# Mutating a nanobody against the copper chaperone PCu(A)C

The target is the copper chaperone PCu(A)C from Pseudomonadota: MRRLMAALLCIGFVSAPAAADEVKAGTITIADAWARATPPAAQVGGAYLILKNAGSPDKLVSASTPVAERTEFHRMSLEDGVMKMRHLPAIEVPAHGTIELKPGGTHLMLVGLKQPLKEGERFPLTLRFERSGTVELQVAVRKMGASGHGSH

The starting nanobody, numbered sequentially along its chain: QVQLQESGGGLVQAGGSLRLSCAASEHTSYLFAMGWFRQAPGKEREFVAAIVLFDGVGYYADSVKGRFTISRDNAKRTQYLQMSSLKPEDTAVYYCAALKNTLPFTLPENYDYWGQGTQVTVSS

Predicted complex (target, then binder):
């Protein structure tokens, strides 16, 4: 039956992004997704990535992962002499812009970790963009001391 | 709940260095931030430094930037405040503190647990 040819087409989809960690959703390229390893009893984790937009303005409006109860967007900011971690309802991605999520800046906060994030492991992350739709990607867990994109 | 104990305070001449330690009675992996505050006689407690635990980044009051460094040793359940280029204006009781919730970490009223304090005296 020709419906089984669709299973063979799924095999053709092994063209998942190479080990370069780039994934596309419409005009958005998501690159270098990573998280810090956590100690055994940590309840919160941090995850980071780069968003590159080749098109019209967009925004990241939600994220989820099975490794945490919820995922929130936050940014460190200095407000009236007080350093705060501000919740963001969305991350704006300007037309032809690049947004870097990183320690000490804008980041994904993994709230209610269900288990420790262990160095060398990967976990799935689902991102939803207002215009570019939904995409799933893998997040690489790096050592607890990791501080930036591209580090090995 | 965690108990905090500072150590390493003392008398030092201006331009000198000290390292303060803050030992925790249990692991601190559930905390949002660990901080240092100081209070001189007749003054309010003021923010010195904090480390946000999930990202490992240190934050500093303008008056101590470049002179003080906060760090942690998770295995020893201890945080440190390395103080260098000390000035008489740094004379105070220094307090270690812990913050559970994702609240502004430069405000002392947001912190849940406090140490007893350690005196730092900087002579001219």
């Amino acid at each position: 039956m020709r419906r089984l040819m669709a299973a063979l087409l799924c095999i053709g989809f092994v063209s998942a992004p190479a080990a370069a960690d780039e994934v596309k959703a419409g005009t958005i390229t998501i690159a270098d997704a990573w998280a810090r390893a956590t100690p055994p009893a940590a309840q919160v984790g941090g995850a980071y990535l780069i968003l590159k937009n080749a098109g019209s303005p967009d925004k990241l409006v939600s994220a989820s992962t099975p490794v945490a109860e919820r995922t929130e967007f936050h940014r460190m900011s200095l407000e009236d002499g007080v350093m705060k971690m501000r919740h963001l309802p969305a991350i704006e991605v300007p037309a032809h812009g690049t947004i870097e999520l990183k320690p000490g800046g804008t980041h994904l906060m993994l709230v209610g970790l269900k288990q420790p994030l262990k160095e060398g492991e990967r976990f799935p992350l689902t991102l939803r963009f207002e215009r570019s739709g939904t995409v799933e990607l893998q997040v690489a867990v790096r050592k607890m001391g990791a501080s930036g994109h591209g580090s090995h | 709940q965690v108990q905090l104990q500072e150590s390493g305070g003392g008398l030092v001449q201006a331009g000198g260095s000290l390292r303060l330690s803050c030992a925790a009675s249990e692991h601190t992996s559930y905390l949002f931030a660990m901080g240092w505050f100081r209070q001189a006689p007749g003054k309010e407690r003021e923010f010195v430094a904090a480390i946000v635990l999930f990202d490992g980044v240190g934050y500093y009051a303008d008056s101590v930037k470049g002179r003080f460094t906060i760090s942690r040793d998770n295995a020893k359940r201890t945080q440190y405040l390395q103080m260098s280029s000390l000035k008489p204006e740094d004379t105070a009781v220094y307090y270690c503190a812990a913050l559970k919730n994702t609240l502004p970490f430069t405000l002392p009223e947001n912190y849940d647990y406090w140490g007893q304090g350690t005196q730092v005296t900087v002579s001219s």

All structures and effects described here are computed predictions of the interface, not measurements.

Mutant 1 has threonine in place of Ser29 in CDR1 and phenylalanine in place of Val52 in CDR2. Predicted affinity decreases. Ser29 rests against the target's Pro39, while Val52 makes no steady contact. The mutant cannot be placed reliably, and either enlargement could be responsible.

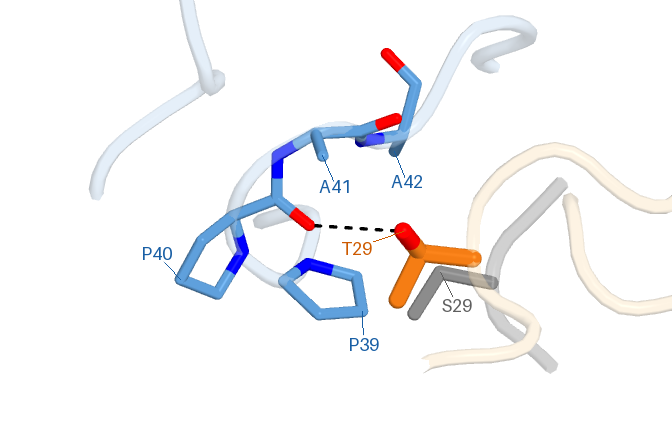
Threonine in place of Ser29 near target Pro39 to Ala42, with the old side chain gray, the new one orange and target residues blue. Throughout, dashed lines are the polar contacts of just the one model drawn; a bond that most other predictions lack is treated as absent in the text.

Mutant 2 puts tyrosine in place of Phe105 in CDR3, and predicted affinity decreases sharply. Phe105 lies against the target's Met76 and Met83. No dependable pose emerges for tyrosine, but its added hydroxyl is plausibly hard to accommodate against these nonpolar side chains.

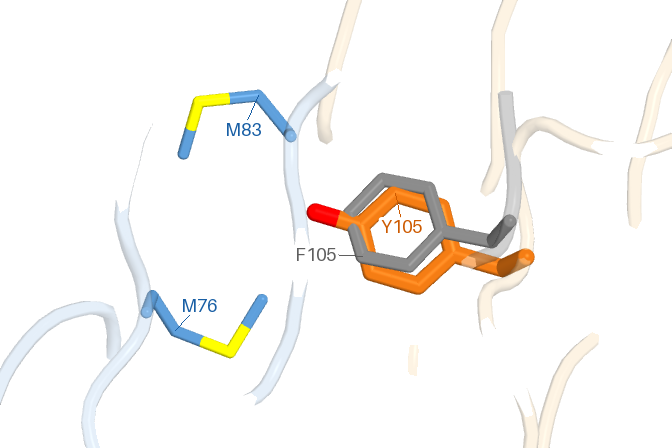
Tyrosine in place of Phe105, with target Met76 and Met83.

Mutant 3 carries tyrosine in place of both Phe54 and Gly56 in CDR2. The result is a decrease in predicted affinity. Phe54 nestles among the target's Val44, Gly46, Met85 and His107, and Gly56 grazes its Arg36. The new pose is uncertain, so the cost could come from either the hydroxyl at 54 or the bulk at 56.

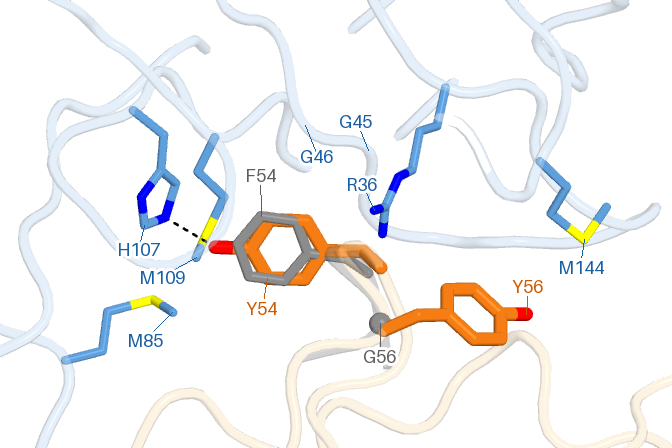
Tyrosines in place of Phe54 and Gly56, with target residues including Arg36, Gly46, Met85 and His107.

Mutant 4 has serine in place of Thr102 in CDR3. Predicted affinity is essentially unchanged. Threonine only brushes the target's Met109 and serine only brushes its Met85, so the lost methyl group probably contributes little. The binder's Phe54 gains a backbone hydrogen bond to target Arg36, without evident benefit.

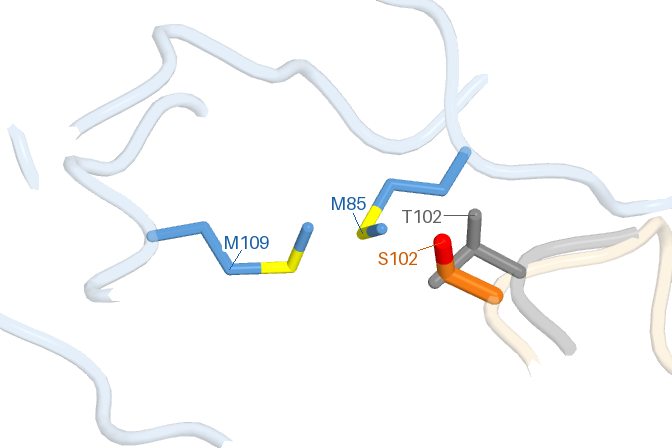
Serine in place of Thr102, with target Met85 and Met109.

Mutant 5, with glutamine in place of Tyr59 in CDR2, shows decreased predicted affinity. The tyrosine ring covers the target's Met76 and Met83. Glutamine is shorter and offers less nonpolar surface, a possible explanation that the mutant's uncertain pose cannot confirm.

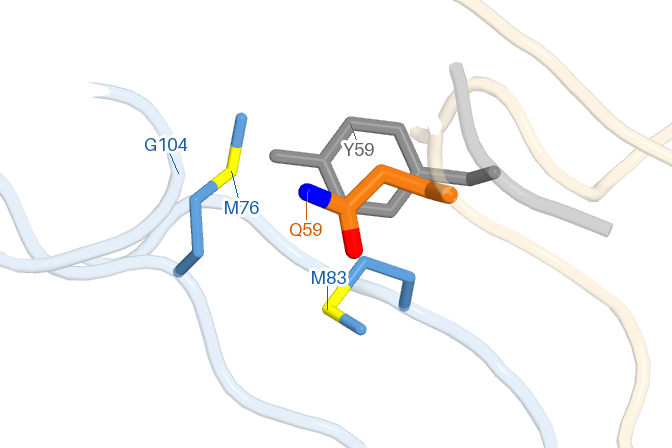
Glutamine in place of Tyr59, with target Met76, Met83 and Gly104.

Mutant 6 introduces tryptophan in place of both Ser29 and Pro104, the latter in CDR3. Predicted affinity decreases greatly. These compact residues sit against the target's Pro39 and Lys84, respectively. The mutant has no reliable pose, and a large indole ring might crowd either site.

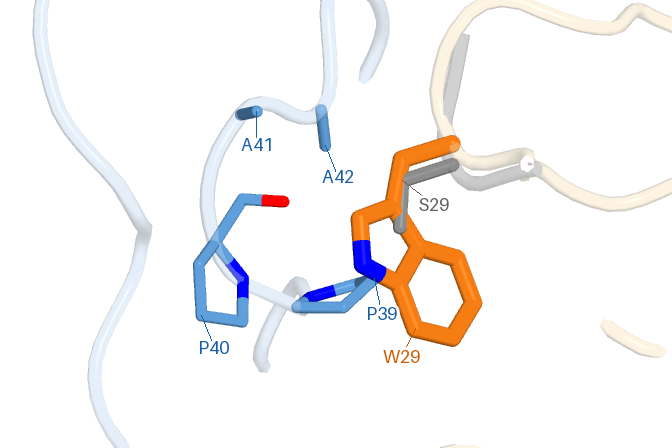
Tryptophan in place of Ser29, with target Pro39 to Ala42.

Mutant 7 puts glutamine in place of Leu107 in CDR3, and predicted affinity holds about level. Both side chains lean on the target's Val82, suggesting that this contact tolerates a polar tip. Elsewhere, the binder's Leu53 and Phe54 gain backbone hydrogen bonds to target Arg36, while its Tyr59 leaves target Met83. The starting design remains the running best.

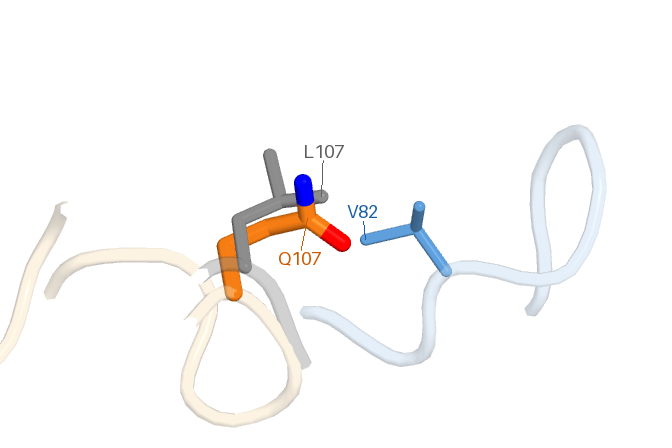
Glutamine in place of Leu107, with target Val82.

Mutant 8 combines tyrosine in place of Phe32 in CDR1 with arginine in place of Gly56. A large decrease in predicted affinity follows. Phe32 presses on the target's Met85, and Gly56 lies beside its Arg36. A hydroxyl against methionine or repulsion between arginines could each be costly, but the mutations come together and the pose is unresolved.

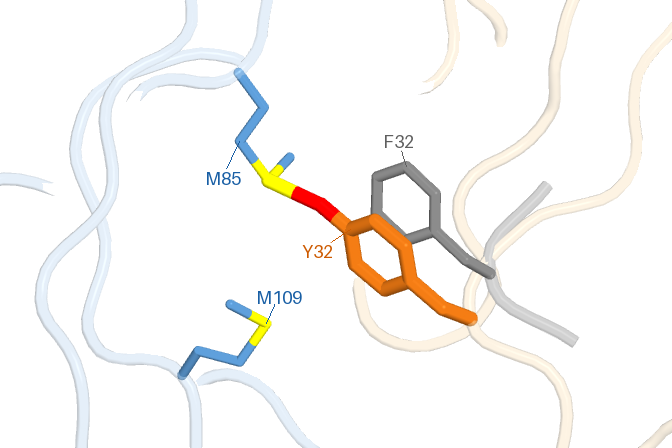
Tyrosine in place of Phe32, with target Met85 and Met109.

Mutant 9 has phenylalanine in place of Pro104. Predicted affinity decreases steeply. Proline fits against the target's Lys84, whereas the mutant finds no trustworthy pose. Tryptophan here also belongs to a poorly predicted mutant, so room for a large aromatic ring may be lacking.

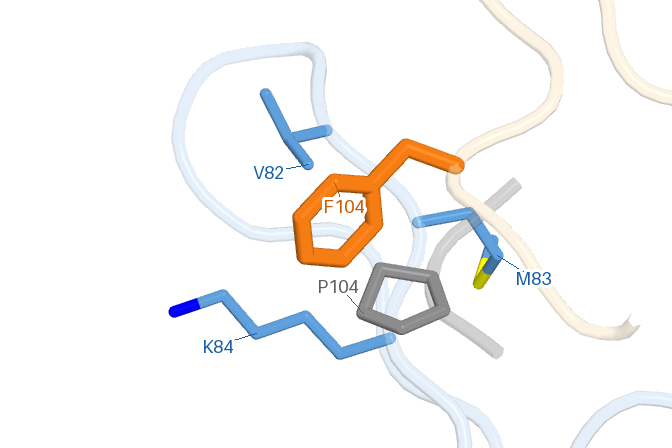
Phenylalanine in place of Pro104, with target Val82, Met83 and Lys84.

Mutant 10 has glycine in place of Ser29. Predicted affinity increases greatly. Where serine rests on the target's Pro39, glycine forms a backbone-to-backbone hydrogen bond with its Pro40. The binder's Tyr30 bonds likewise to target Ala41 and packs against it, and the binder's His27 settles on target Pro40. Removing the side chain probably lets CDR1 bend and approach this loop closely. This mutant becomes the running best.

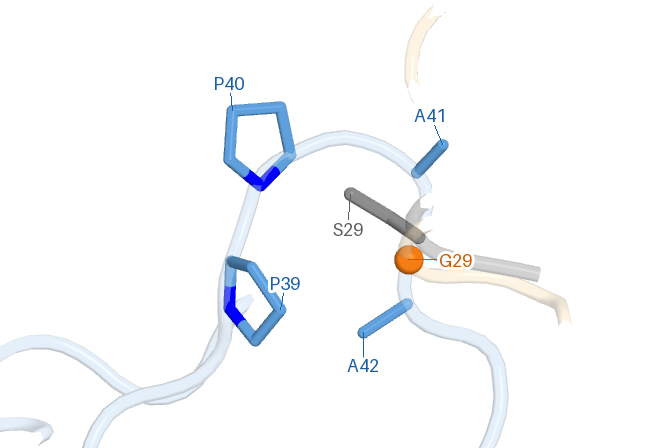
Glycine in place of Ser29, with target Pro39 to Ala42.

Mutant 11 adds glutamate in place of Gly56, and predicted affinity decreases. Glycine hardly touches the target's Arg36, whereas glutamate packs against it, forms a salt bridge with it and hydrogen-bonds to the backbone of target Gly145. However, CDR1 loses its backbone bonds to target Pro40 and Ala41, along with its packing on Ala41. An attractive local charge pair may come at the expense of the wider fit.

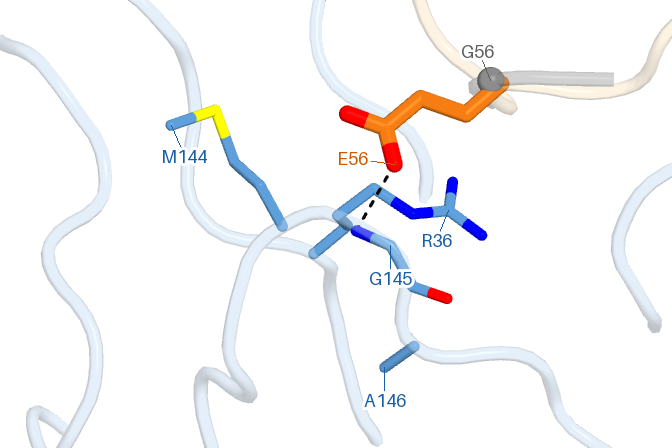
Glutamate in place of Gly56, with target Arg36 and Met144 to Ala146.

Mutant 12 carries proline in place of Thr102 and glycine in place of Pro104. Predicted affinity increases. In the running best, Thr102 packs against the target's Met85, and proline keeps that contact. Pro104 lies on target Val82 and Lys84, which glycine only skims. The binder's Phe105 now reaches target Lys84, and its Thr106 regains a hydrogen bond to the backbone of target Met83. Redistributing rigidity may seat CDR3 better, though neither mutation can be credited alone. Both enter the running best.

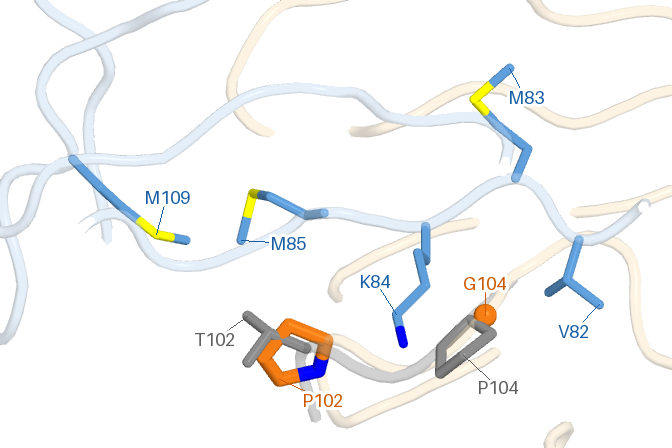
Proline in place of Thr102 and glycine in place of Pro104, with target Val82 to Met85 and Met109.

Mutant 13, with asparagine in place of Thr106 in CDR3, brings an increase in predicted affinity. Threonine packs against the target's Met83 and hydrogen-bonds to its backbone. Asparagine does the same, but also bonds to the backbone of target Gly81 and touches target Val82, probably because its amide reaches farther and both donates and accepts hydrogen bonds. The binder's framework Phe47 meets target Met83 as its Tyr59 withdraws from that residue. Asn106 joins the running best.

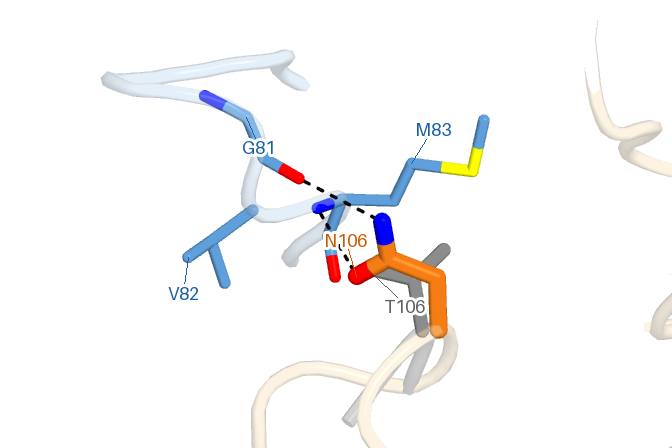
Asparagine in place of Thr106, with target Gly81, Val82 and Met83.

Mutant 14 puts aspartate in place of Asn106. Predicted affinity decreases sharply. Aspartate lies against the target's Val82 and Lys84, but the hydrogen bonds to its Gly81 and Met83 backbone disappear. A carboxylate has the amide's shape but cannot donate to backbone carbonyls, which likely explains the loss. The binder also shifts, with CDR1 losing its bonds to target Pro40 and Ala41, and Phe32 and Phe54 meeting target Met109.

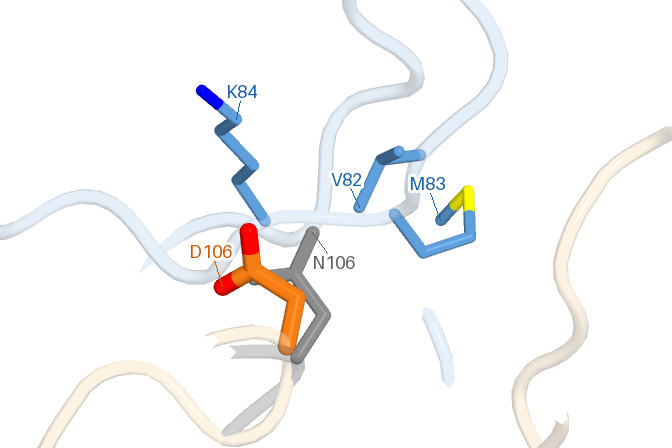
Aspartate in place of Asn106, with the old binder laid onto the new pose beside target Val82, Met83 and Lys84.

Mutant 15 has arginine in place of Tyr59, and predicted affinity barely moves. Both residues pack against the target's Met76. Arginine's long chain and flat end may stand in for the ring in a way that the shorter glutamine cannot. Tyr59 stays.

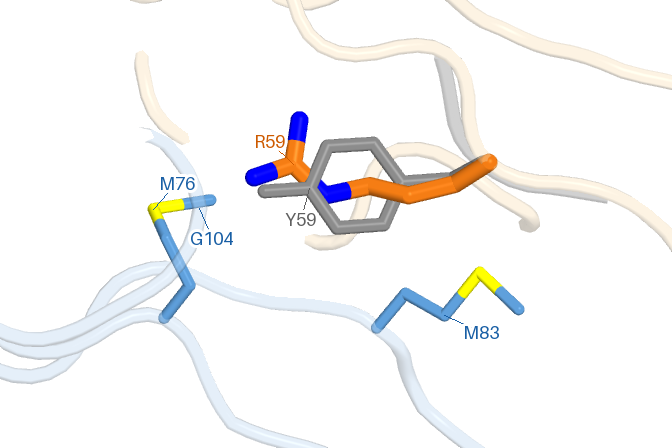
Arginine in place of Tyr59, with target Met76, Met83 and Gly104.

Mutant 16 introduces histidine in place of Leu53 in CDR2. Predicted affinity stays much the same. Either residue hydrogen-bonds to the target's Arg36 through its own backbone, so the side chain probably matters little. The running best keeps leucine.

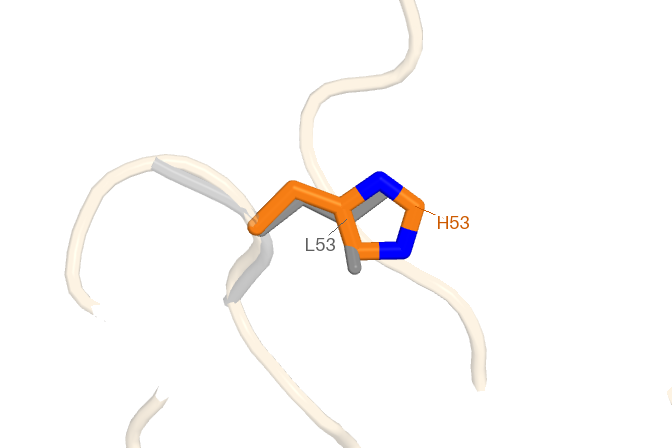
Histidine in place of Leu53, with no target residue close enough to be drawn.

Mutant 17 has glutamate in place of His27 in CDR1, with no appreciable change in predicted affinity. Histidine rests on the target's Pro40, while glutamate only grazes its Pro39 to Ala41. CDR1 also loses its backbone bonds to that loop, so the contacts do not explain the level outcome, and those bonds are not always decisive. His27 is retained.

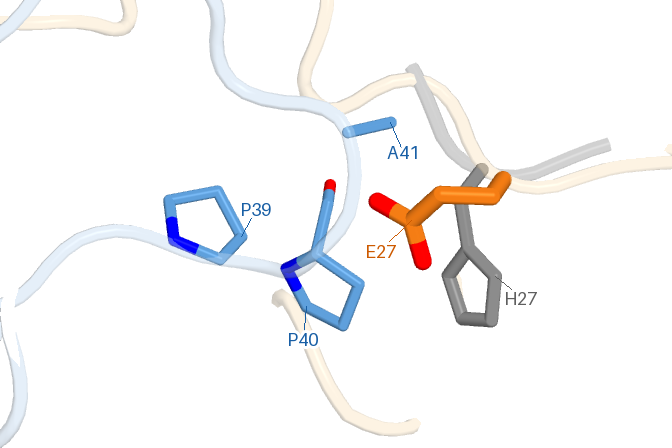
Glutamate in place of His27, with target Pro39, Pro40 and Ala41.

Mutant 18 puts threonine in place of Tyr59. Predicted affinity decreases greatly. Threonine touches the target's Met83 instead of its Met76, which it is probably too short to reach. The binder's Val52 and Phe54 gain contacts, but CDR1 loses its backbone bonds to target Pro40 and Ala41 and its packing on target Gln43, suggesting a shifted pose.

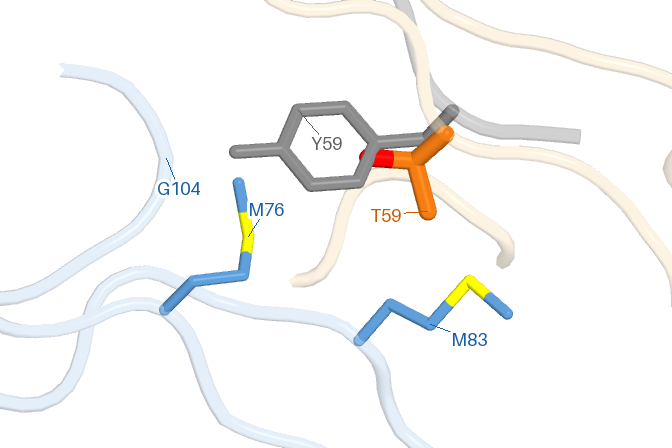
Threonine in place of Tyr59, with target Met76, Met83 and Gly104.

The best design overall is mutant 13, which carries Gly29, Pro102, Gly104 and Asn106. Its interface is confidently modelled, and its predicted affinity is far above that of the starting design.

Final sequence: QVQLQESGGGLVQAGGSLRLSCAASEHTGYLFAMGWFRQAPGKEREFVAAIVLFDGVGYYADSVKGRFTISRDNAKRTQYLQMSSLKPEDTAVYYCAALKNPLGFNLPENYDYWGQGTQVTVSS

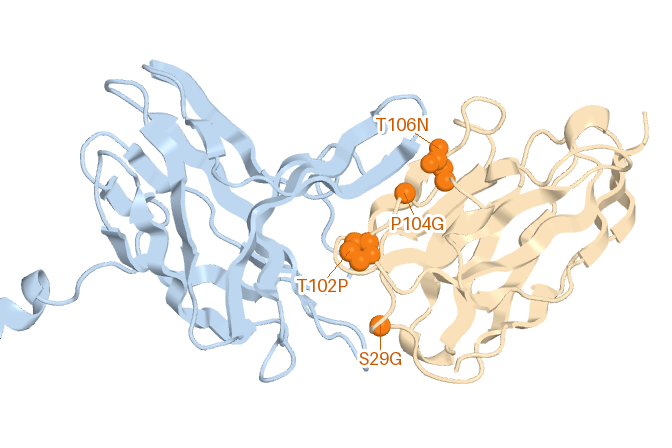
The final complex, with the target pale blue, the binder pale orange and side chains that differ from the start as orange spheres.

Against this target, the predictions favor nonpolar rings on its methionines: binder Phe105 on Met76 and Met83, and binder Phe32 and Phe54 on Met85. Binder position 59 appears to need a long side chain that reaches target Met76, either tyrosine or arginine. The binder's Leu53, Phe54 and Asp55 engage target Arg36 through their backbones.

The predictions also favor a close approach to the target's backbone. This means glycine at binder position 29 beside the target's Pro40 and Ala41, and asparagine at 106 beside its Gly81 and Met83, with Pro102 and Gly104 as a pair in CDR3. Binder positions 27, 53 and 107 tolerate the polar replacements tried.

The predictions argue against tyrosine at binder position 105, aspartate at 106, threonine or glutamine at 59, large aromatics at 104, and glutamate at 56 despite its salt bridge. Larger residues at 29, 52 and 56 and tyrosine at 32 or 54 are also suspect, although that evidence comes mostly from paired mutations.